Antibody variants against an ANR family transcriptional regulator

The target was an ANR family transcriptional regulator: MFRDLTMSKAQRSSQALHTAARLAEHRKKWYSAAELYEAAASLWPGKGISLMRRAEQCRSLVVDACDEMDFED

The starting antibody Fv, numbered sequentially along each chain, was: VH: QVQLVQSGAEVKKPGSSVKVSCKASGYTFTSSNIHWVRQAPGQGLEWMGIIDPKDGATYYNQRFKGRVTITADESTSTAYMELSSLRSEDTAVYYCARIPDVDIYEDYWGQGTLVTVSS VL: DIVMTQTPLSLSVTPGQPASISCRSSQSLLIGGILTFFHWYLQKPGQSPQLLIYKVSNRASGVPDRFSGSGSGTDFTLKISRVEAEDVGVYYCMQLLYVKATFGQGTKLEIK

Co-folded model of the target and the binder:
Amino acid sequence: MFRDLTMSKAQRSSQALHTAARLAEHRKKWYSAAELYEAAASLWPGKGISLMRRAEQCRSLVVDACDEMDFED
Amino acid sequence: QVQLVQSGAEVKKPGSSVKVSCKASGYTFTSSNIHWVRQAPGQGLEWMGIIDPKDGATYYNQRFKGRVTITADESTSTAYMELSSLRSEDTAVYYCARIPDVDIYEDYWGQGTLVTVSS
Amino acid sequence: DIVMTQTPLSLSVTPGQPASISCRSSQSLLIGGILTFFHWYLQKPGQSPQLLIYKVSNRASGVPDRFSGSGSGTDFTLKISRVEAEDVGVYYCMQLLYVKATFGQGTKLEIK
């Protein structure tokens, strides 16, 4: 039984979610970006401080963009 | 062996500030985050905040309303927690700790620093 | 913030008898379906907290196998199959989902 394999999978998943979060943020999908940043932080809490701060920034932009809300899904 | 050694007990007046140190040894200081947790007499554990020593990024419990500042000095392998505008309710034992995450299977807590806030 | 609620808050046990402590989170601690950063701590009288169980069910180094953890989502349980005198102290559950740690209120275990 190798706990290191579980940790490596979680780290790779966190990086993939982080990459997806950056893409969503670039496309100004603020709600999706925030959710993806939070998910990335939850899979790697030890590296999650900046991810959570970025999520909070994205959520503040959702509030600021309420009048231009995206209804695609 | 991993050790977190904290500065000694302090007695403070209301309205002042306290700065508690936490010196790490036995591991690479920048390889893990440092948490700060306090415990008022007879009470439970209250999380105060976290720092990544590698880049100095911090995240705080908002219950402290900006009164807490956590810093790290990589050159001395020491983290600091400063609590300002002290009140009698801030009387507590203050701990620094490494807490398990993806890469960390062990935790280590400092010995605790009693801060007493009284007139 | 995620609220962690422990029950019971106090427990008095005859040596050799089982004990069970519950912890419930105000929201699911499972994100991504991979890991849950939920831990149990024991604080013995006069000591700093010490890790007992990490990531729901993994015993920390040196912890006897009479301690076990289980649960998922919002409901977590610590069981002690046979309580011994050395188990006296306050047990805390803790989560670390969004870099913010939150502790339960604590469960004080005493020997009858």

Nothing was measured at the bench; all structures and effects on binding were computed predictions.

Round 1 changed D to L at heavy position 52, Y to E at heavy position 59 and I to F at light position 34. Predicted engagement of the target waned, and the starting design remained the baseline. Heavy Y59 had packed against and hydrogen-bonded to target E56, heavy D52 had grazed target I49, and light I34 had touched target A10. The variant could not be placed reliably, but a glutamate facing target E56 may have been repelled.

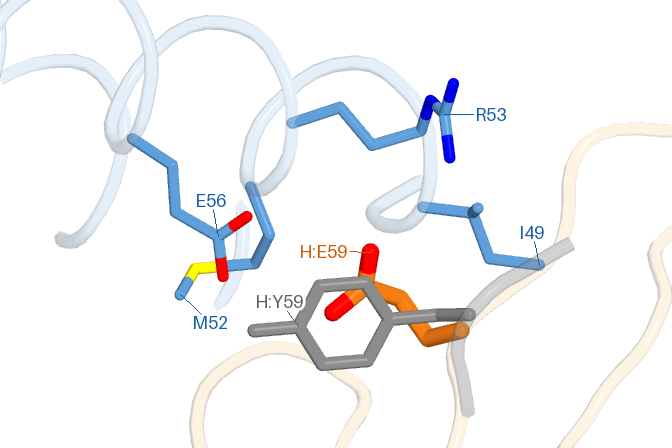
Y to E at heavy position 59 near target M52, R53 and E56, with the old side chain gray, the new one orange and target residues blue. The close-ups each come from a single predicted structure, whose polar contacts are dashed; a bond that most other predictions lack is treated as absent in the text.

Round 2 changed three light residues: I to L at position 31, F to L at 37 and Y to L at 98. The set was predicted to reduce affinity and was dropped. The original side chains had together covered target E38, S42, P45 and M52. No dependable pose emerged, so it is only an inference that leucine, though hydrophobic, had the wrong shape.

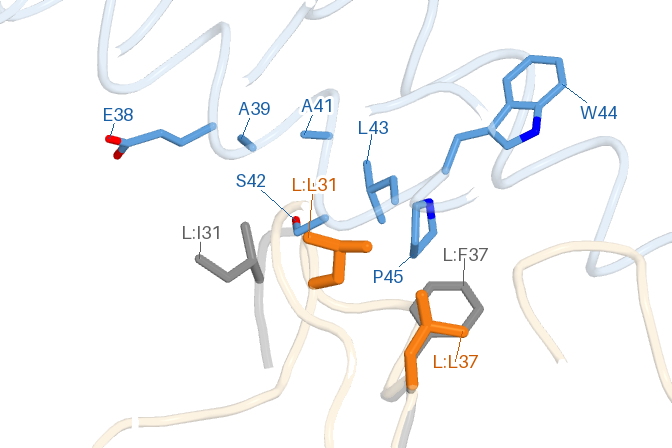
I to L at light position 31 and F to L at light position 37, near target S42 and P45.

Round 3 changed N to Y at heavy position 33, L to P at light position 35 and Y to G at light position 98. Predicted binding improved, making this the baseline. The pose shifted. Heavy Y33 kept the hydrogen bond to the target G46 backbone, added one to that of G48 and packed against target I49. Light P35 lost leucine's contact with target A10, while light G98 traded tyrosine's packing for a backbone hydrogen bond to target S42. Elsewhere, heavy Y59 and D101 lost their hydrogen bonds to the target.

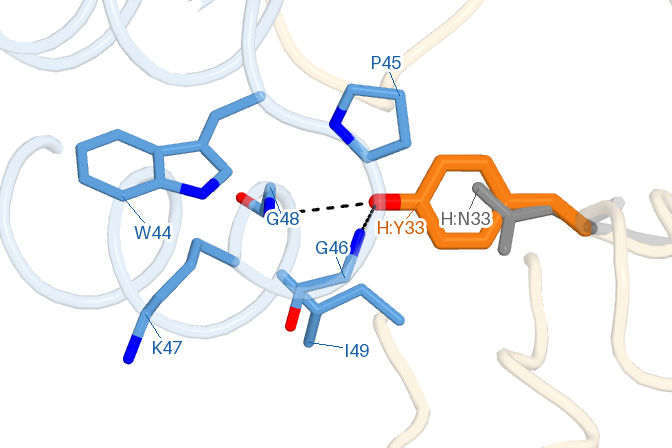
N to Y at heavy position 33, near target G46, G48 and I49.

Round 4 changed G back to Y at light position 98. This mutant was expected to bind far less avidly than the baseline, and its pose was unresolved. The lone reversion showed that glycine mattered here: with its backbone close enough to bond to target S42, the shifted pose probably left no room for a ring.

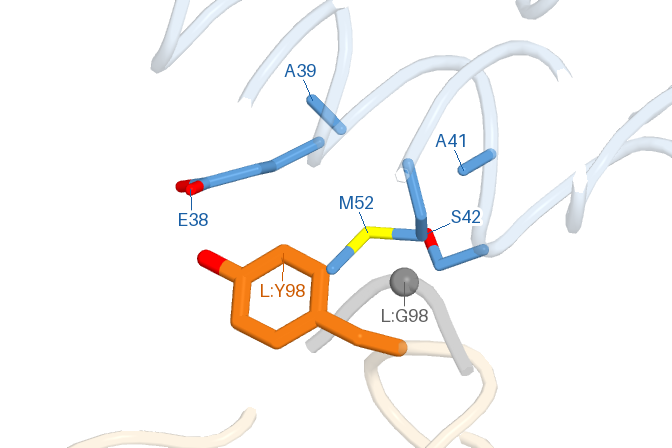
G to Y at light position 98, near target E38, S42 and M52.

Round 5 changed Y to F at heavy position 59. Modelled engagement intensified, and the mutation was kept. Both rings lay against target M52, R53 and E56, so the contacts alone did not explain the gain. Having lost its bond to target E56 in round 3, the hydroxyl may have been shedding water for no return.

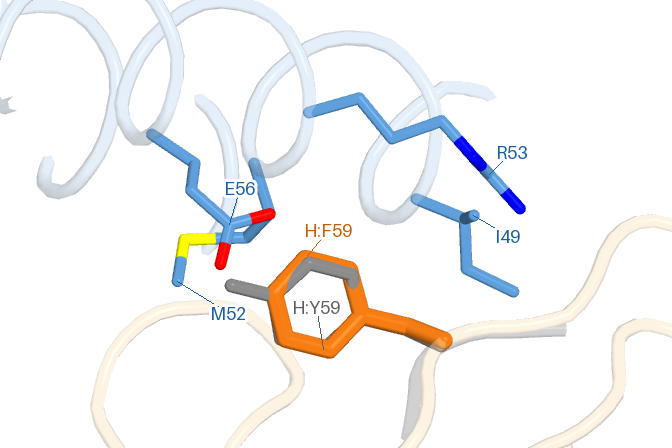
Y to F at heavy position 59, near target M52, R53 and E56.

Round 6 changed G to E at light position 98. Computed affinity fell sharply, so glycine stayed. No trustworthy pose showed whether the bond to target S42 survived. Crowding was again plausible, perhaps compounded by repulsion from target E38.

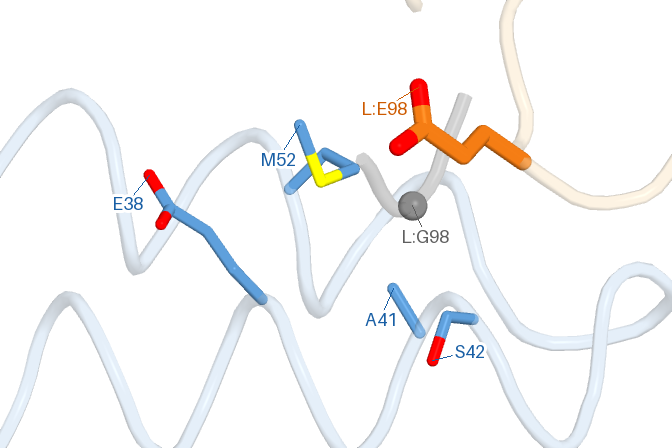
G to E at light position 98, near target E38 and S42.

Round 7 changed F to N at heavy position 59, L to F at light position 97 and G to R at light position 98. Predicted binding was greatly reduced, and the baseline held. Heavy F59 had covered target M52, R53 and E56, light L97 had touched target E38, and light G98 had bonded to target S42. The new contacts were uncertain, though losing a ring or filling glycine's space could each have hurt.

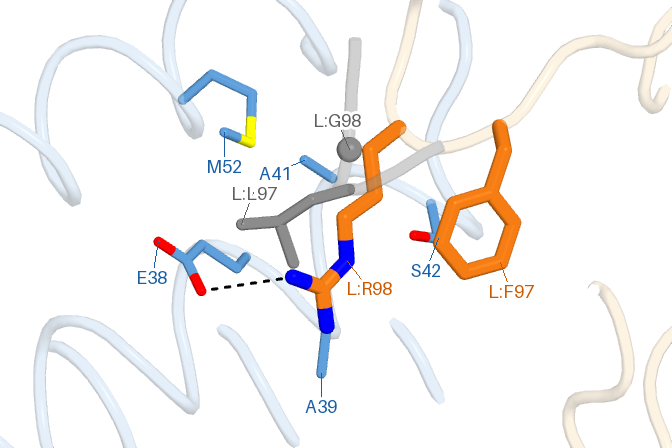
L to F at light position 97 and G to R at light position 98, near target E38 and S42.

Round 8 changed Y to W at heavy position 33, D to N at heavy position 52 and I to Y at light position 34. The mutant was expected to bind much more weakly and was set aside. Heavy Y33 had bonded to the backbone of target G46 and G48, heavy D52 had brushed target G46 and I49, and light I34 had rested on target L43. The larger residues may not have fitted, but no firm pose could confirm this.

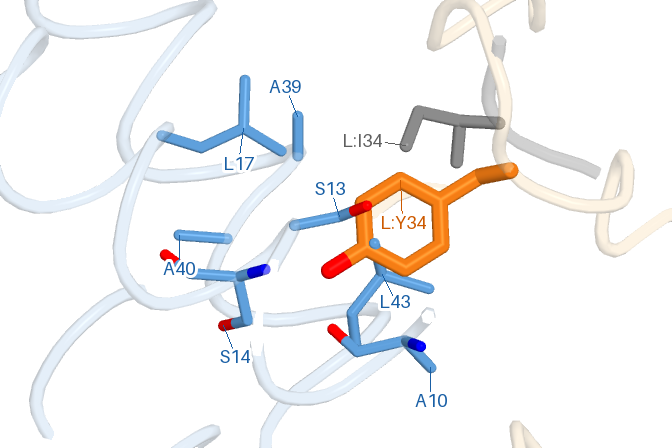
I to Y at light position 34, near target A10, A39 and L43.

Round 9 changed D to V at heavy position 52, D to I at heavy position 101 and F to T at light position 37. Predicted engagement waned steeply, and none was kept. The aspartates had made little target contact, whereas light F37 had packed against target S42 and L43. That made the lost ring a suspect, although the variant had no reliable pose and no mutation was isolated.

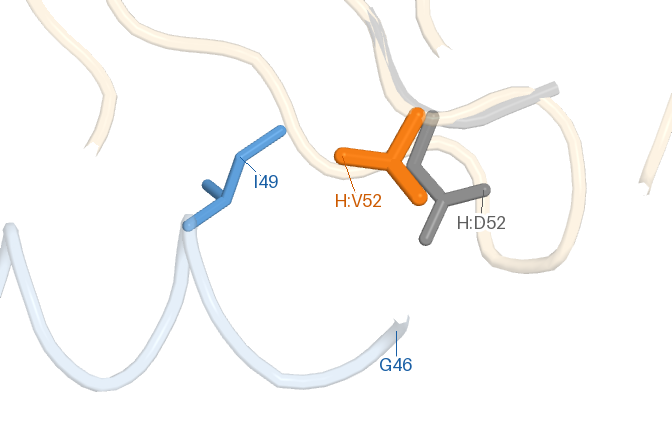
D to V at heavy position 52, near target G46 and I49.

Round 10 changed Q to D at light position 27. It was computed to reduce affinity, and glutamine stayed. Neither residue touched the target consistently, so contacts did not explain the loss.

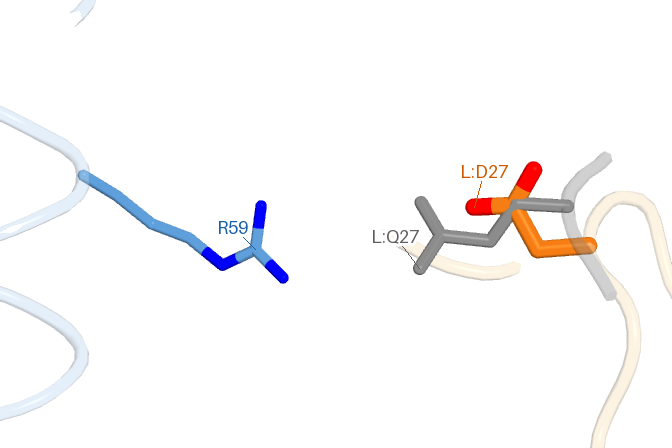
Q to D at light position 27, shown with target R59.

Round 11 changed F to Y at heavy position 59, I to V at light position 31 and G to A at light position 98. Modelled binding dropped far below the baseline, with no settled pose. The mutations restored the hydroxyl disfavored in round 5, shortened a side chain touching target A39 and added a methyl group beside target S42. Each was chemically conservative, yet any could have contributed.

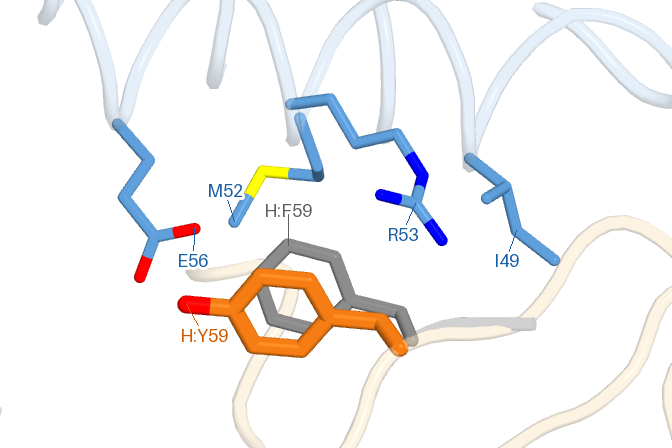
F to Y at heavy position 59, near target M52, R53 and E56.

Round 12 changed D to F at heavy position 52, V to Y at heavy position 102 and L to R at light position 97. This mutant was expected to bind more avidly and became the baseline. Heavy F52 packed against target G46, which aspartate had only skimmed, and heavy Y102 reached target A10 while retaining L43. Light R97 added a salt bridge to its position's packing against target E38, although it approached the like charge of target R59. The gains presumably outweighed that repulsion, but their shares could not be separated.

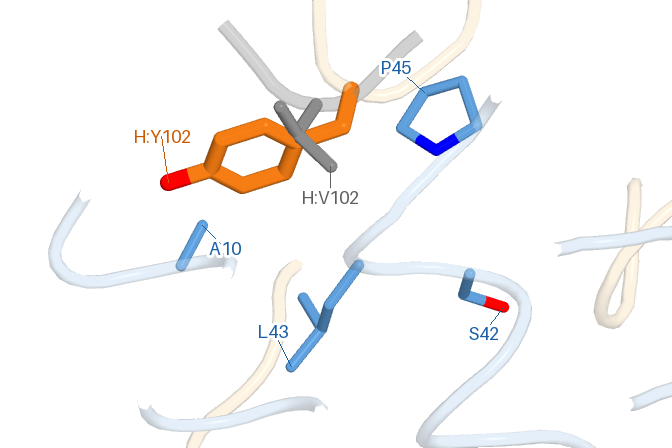
V to Y at heavy position 102, near target A10 and L43.

Round 13 changed three heavy residues: Y to N at position 33, F to D at 52 and Y to D at 102. Predicted engagement intensified, and all three were carried forward. In a newly shifted pose, heavy D102 left target A10 and L43 for Q11, W44 and P45, hydrogen-bonding to W44 and the G46 backbone. A short carboxylate plausibly suited this loop's hydrogen-bond donors. Heavy N33 bonded to the backbone of target G46 instead of G48, and heavy D52 merely grazed target I49. Both were starting residues, so their aromatic replacements had not been essential in this setting.

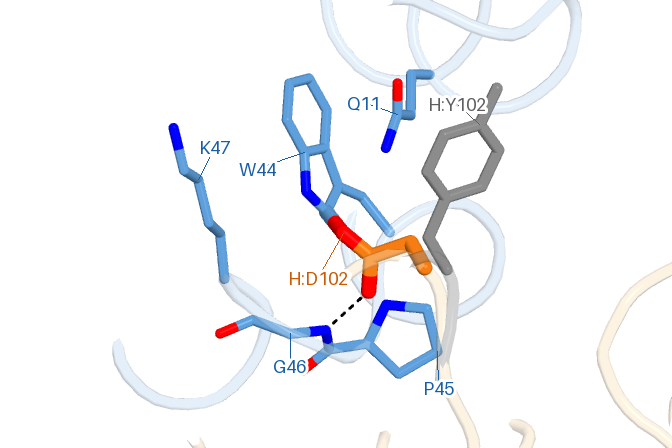
Y to D at heavy position 102, near target Q11, W44, P45 and G46.

Round 14 changed D to R at heavy position 102, T to Y at light position 36 and G to R at light position 98. The set was predicted to reduce affinity severely and was discarded. Its placement was uncertain, but arginine cannot accept hydrogen bonds as aspartate does, and both light mutations added bulk where small residues had met target S42.

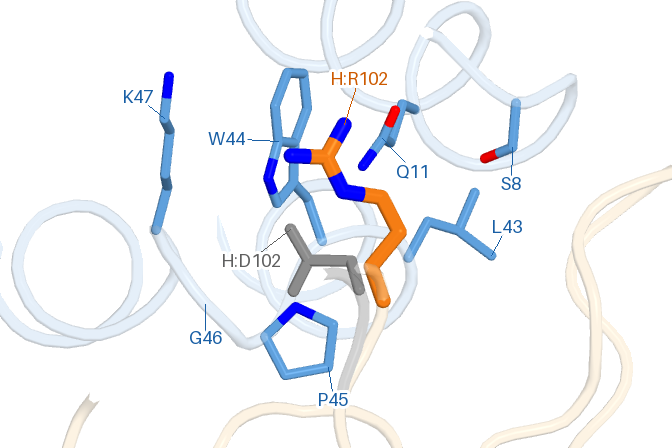
D to R at heavy position 102, near target Q11, W44 and G46.

Round 15 changed F to Y at heavy position 59, F to Y at light position 37 and R to L at light position 97. Computed binding was much reduced, and the baseline stood. Heavy F59 had contacted target M52 and E56, while light F37 and R97 had touched target P45 and S42, respectively. Burying new hydroxyls may have been costly, though no credible pose was available to check.

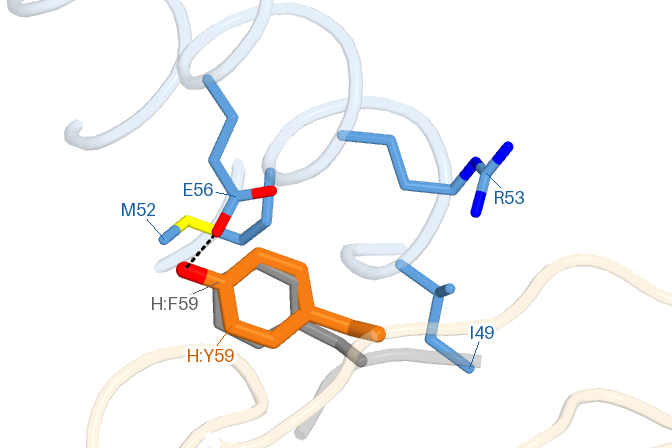
F to Y at heavy position 59, near target I49, M52 and E56.

The best design came from round 13 and was predicted to bind far better than the start: VH: QVQLVQSGAEVKKPGSSVKVSCKASGYTFTSSNIHWVRQAPGQGLEWMGIIDPKDGATFYNQRFKGRVTITADESTSTAYMELSSLRSEDTAVYYCARIPDDDIYEDYWGQGTLVTVSS VL: DIVMTQTPLSLSVTPGQPASISCRSSQSLLIGGIPTFFHWYLQKPGQSPQLLIYKVSNRASGVPDRFSGSGSGTDFTLKISRVEAEDVGVYYCMQLRGVKATFGQGTKLEIK

It differed from the start in carrying heavy F59 and D102 and light P35, R97 and G98, and its interface was modelled with confidence.

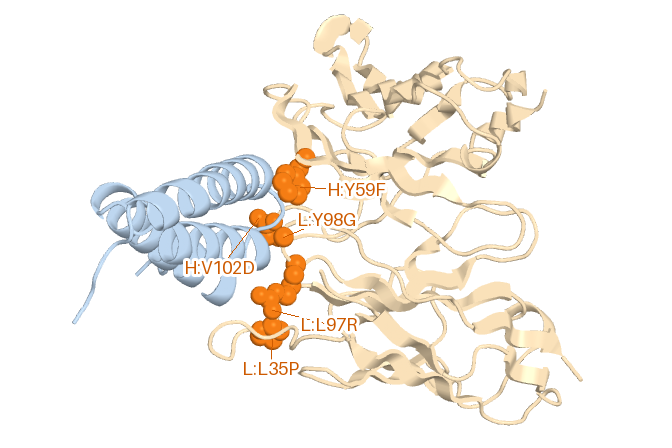
The final complex, with the target pale blue, the binder pale orange and side chains that differ from the start as orange spheres.

The predictions favored a binder that gripped the target loop from W44 to G46 and its neighboring helices. Short polar residues, heavy N33 and D102, supplied hydrogen bonds to the loop, while hydrophobic light F37, L96 and V99 surrounded target P45. Aliphatic light I31 and I34 covered target L43, and heavy I50 met target I49. Those preferences rested on contacts or grouped mutations. Single mutations gave firmer support for phenylalanine over tyrosine at heavy position 59, against target M52 and E56, and for glycine at light position 98, against target S42. In this pose, the predictions favored avoiding a side chain at light 98, a hydroxyl at heavy 59, aspartate at light 27 and, less certainly, arginine at heavy 102, bulky rings at light 34 or 36, and replacements for light F37.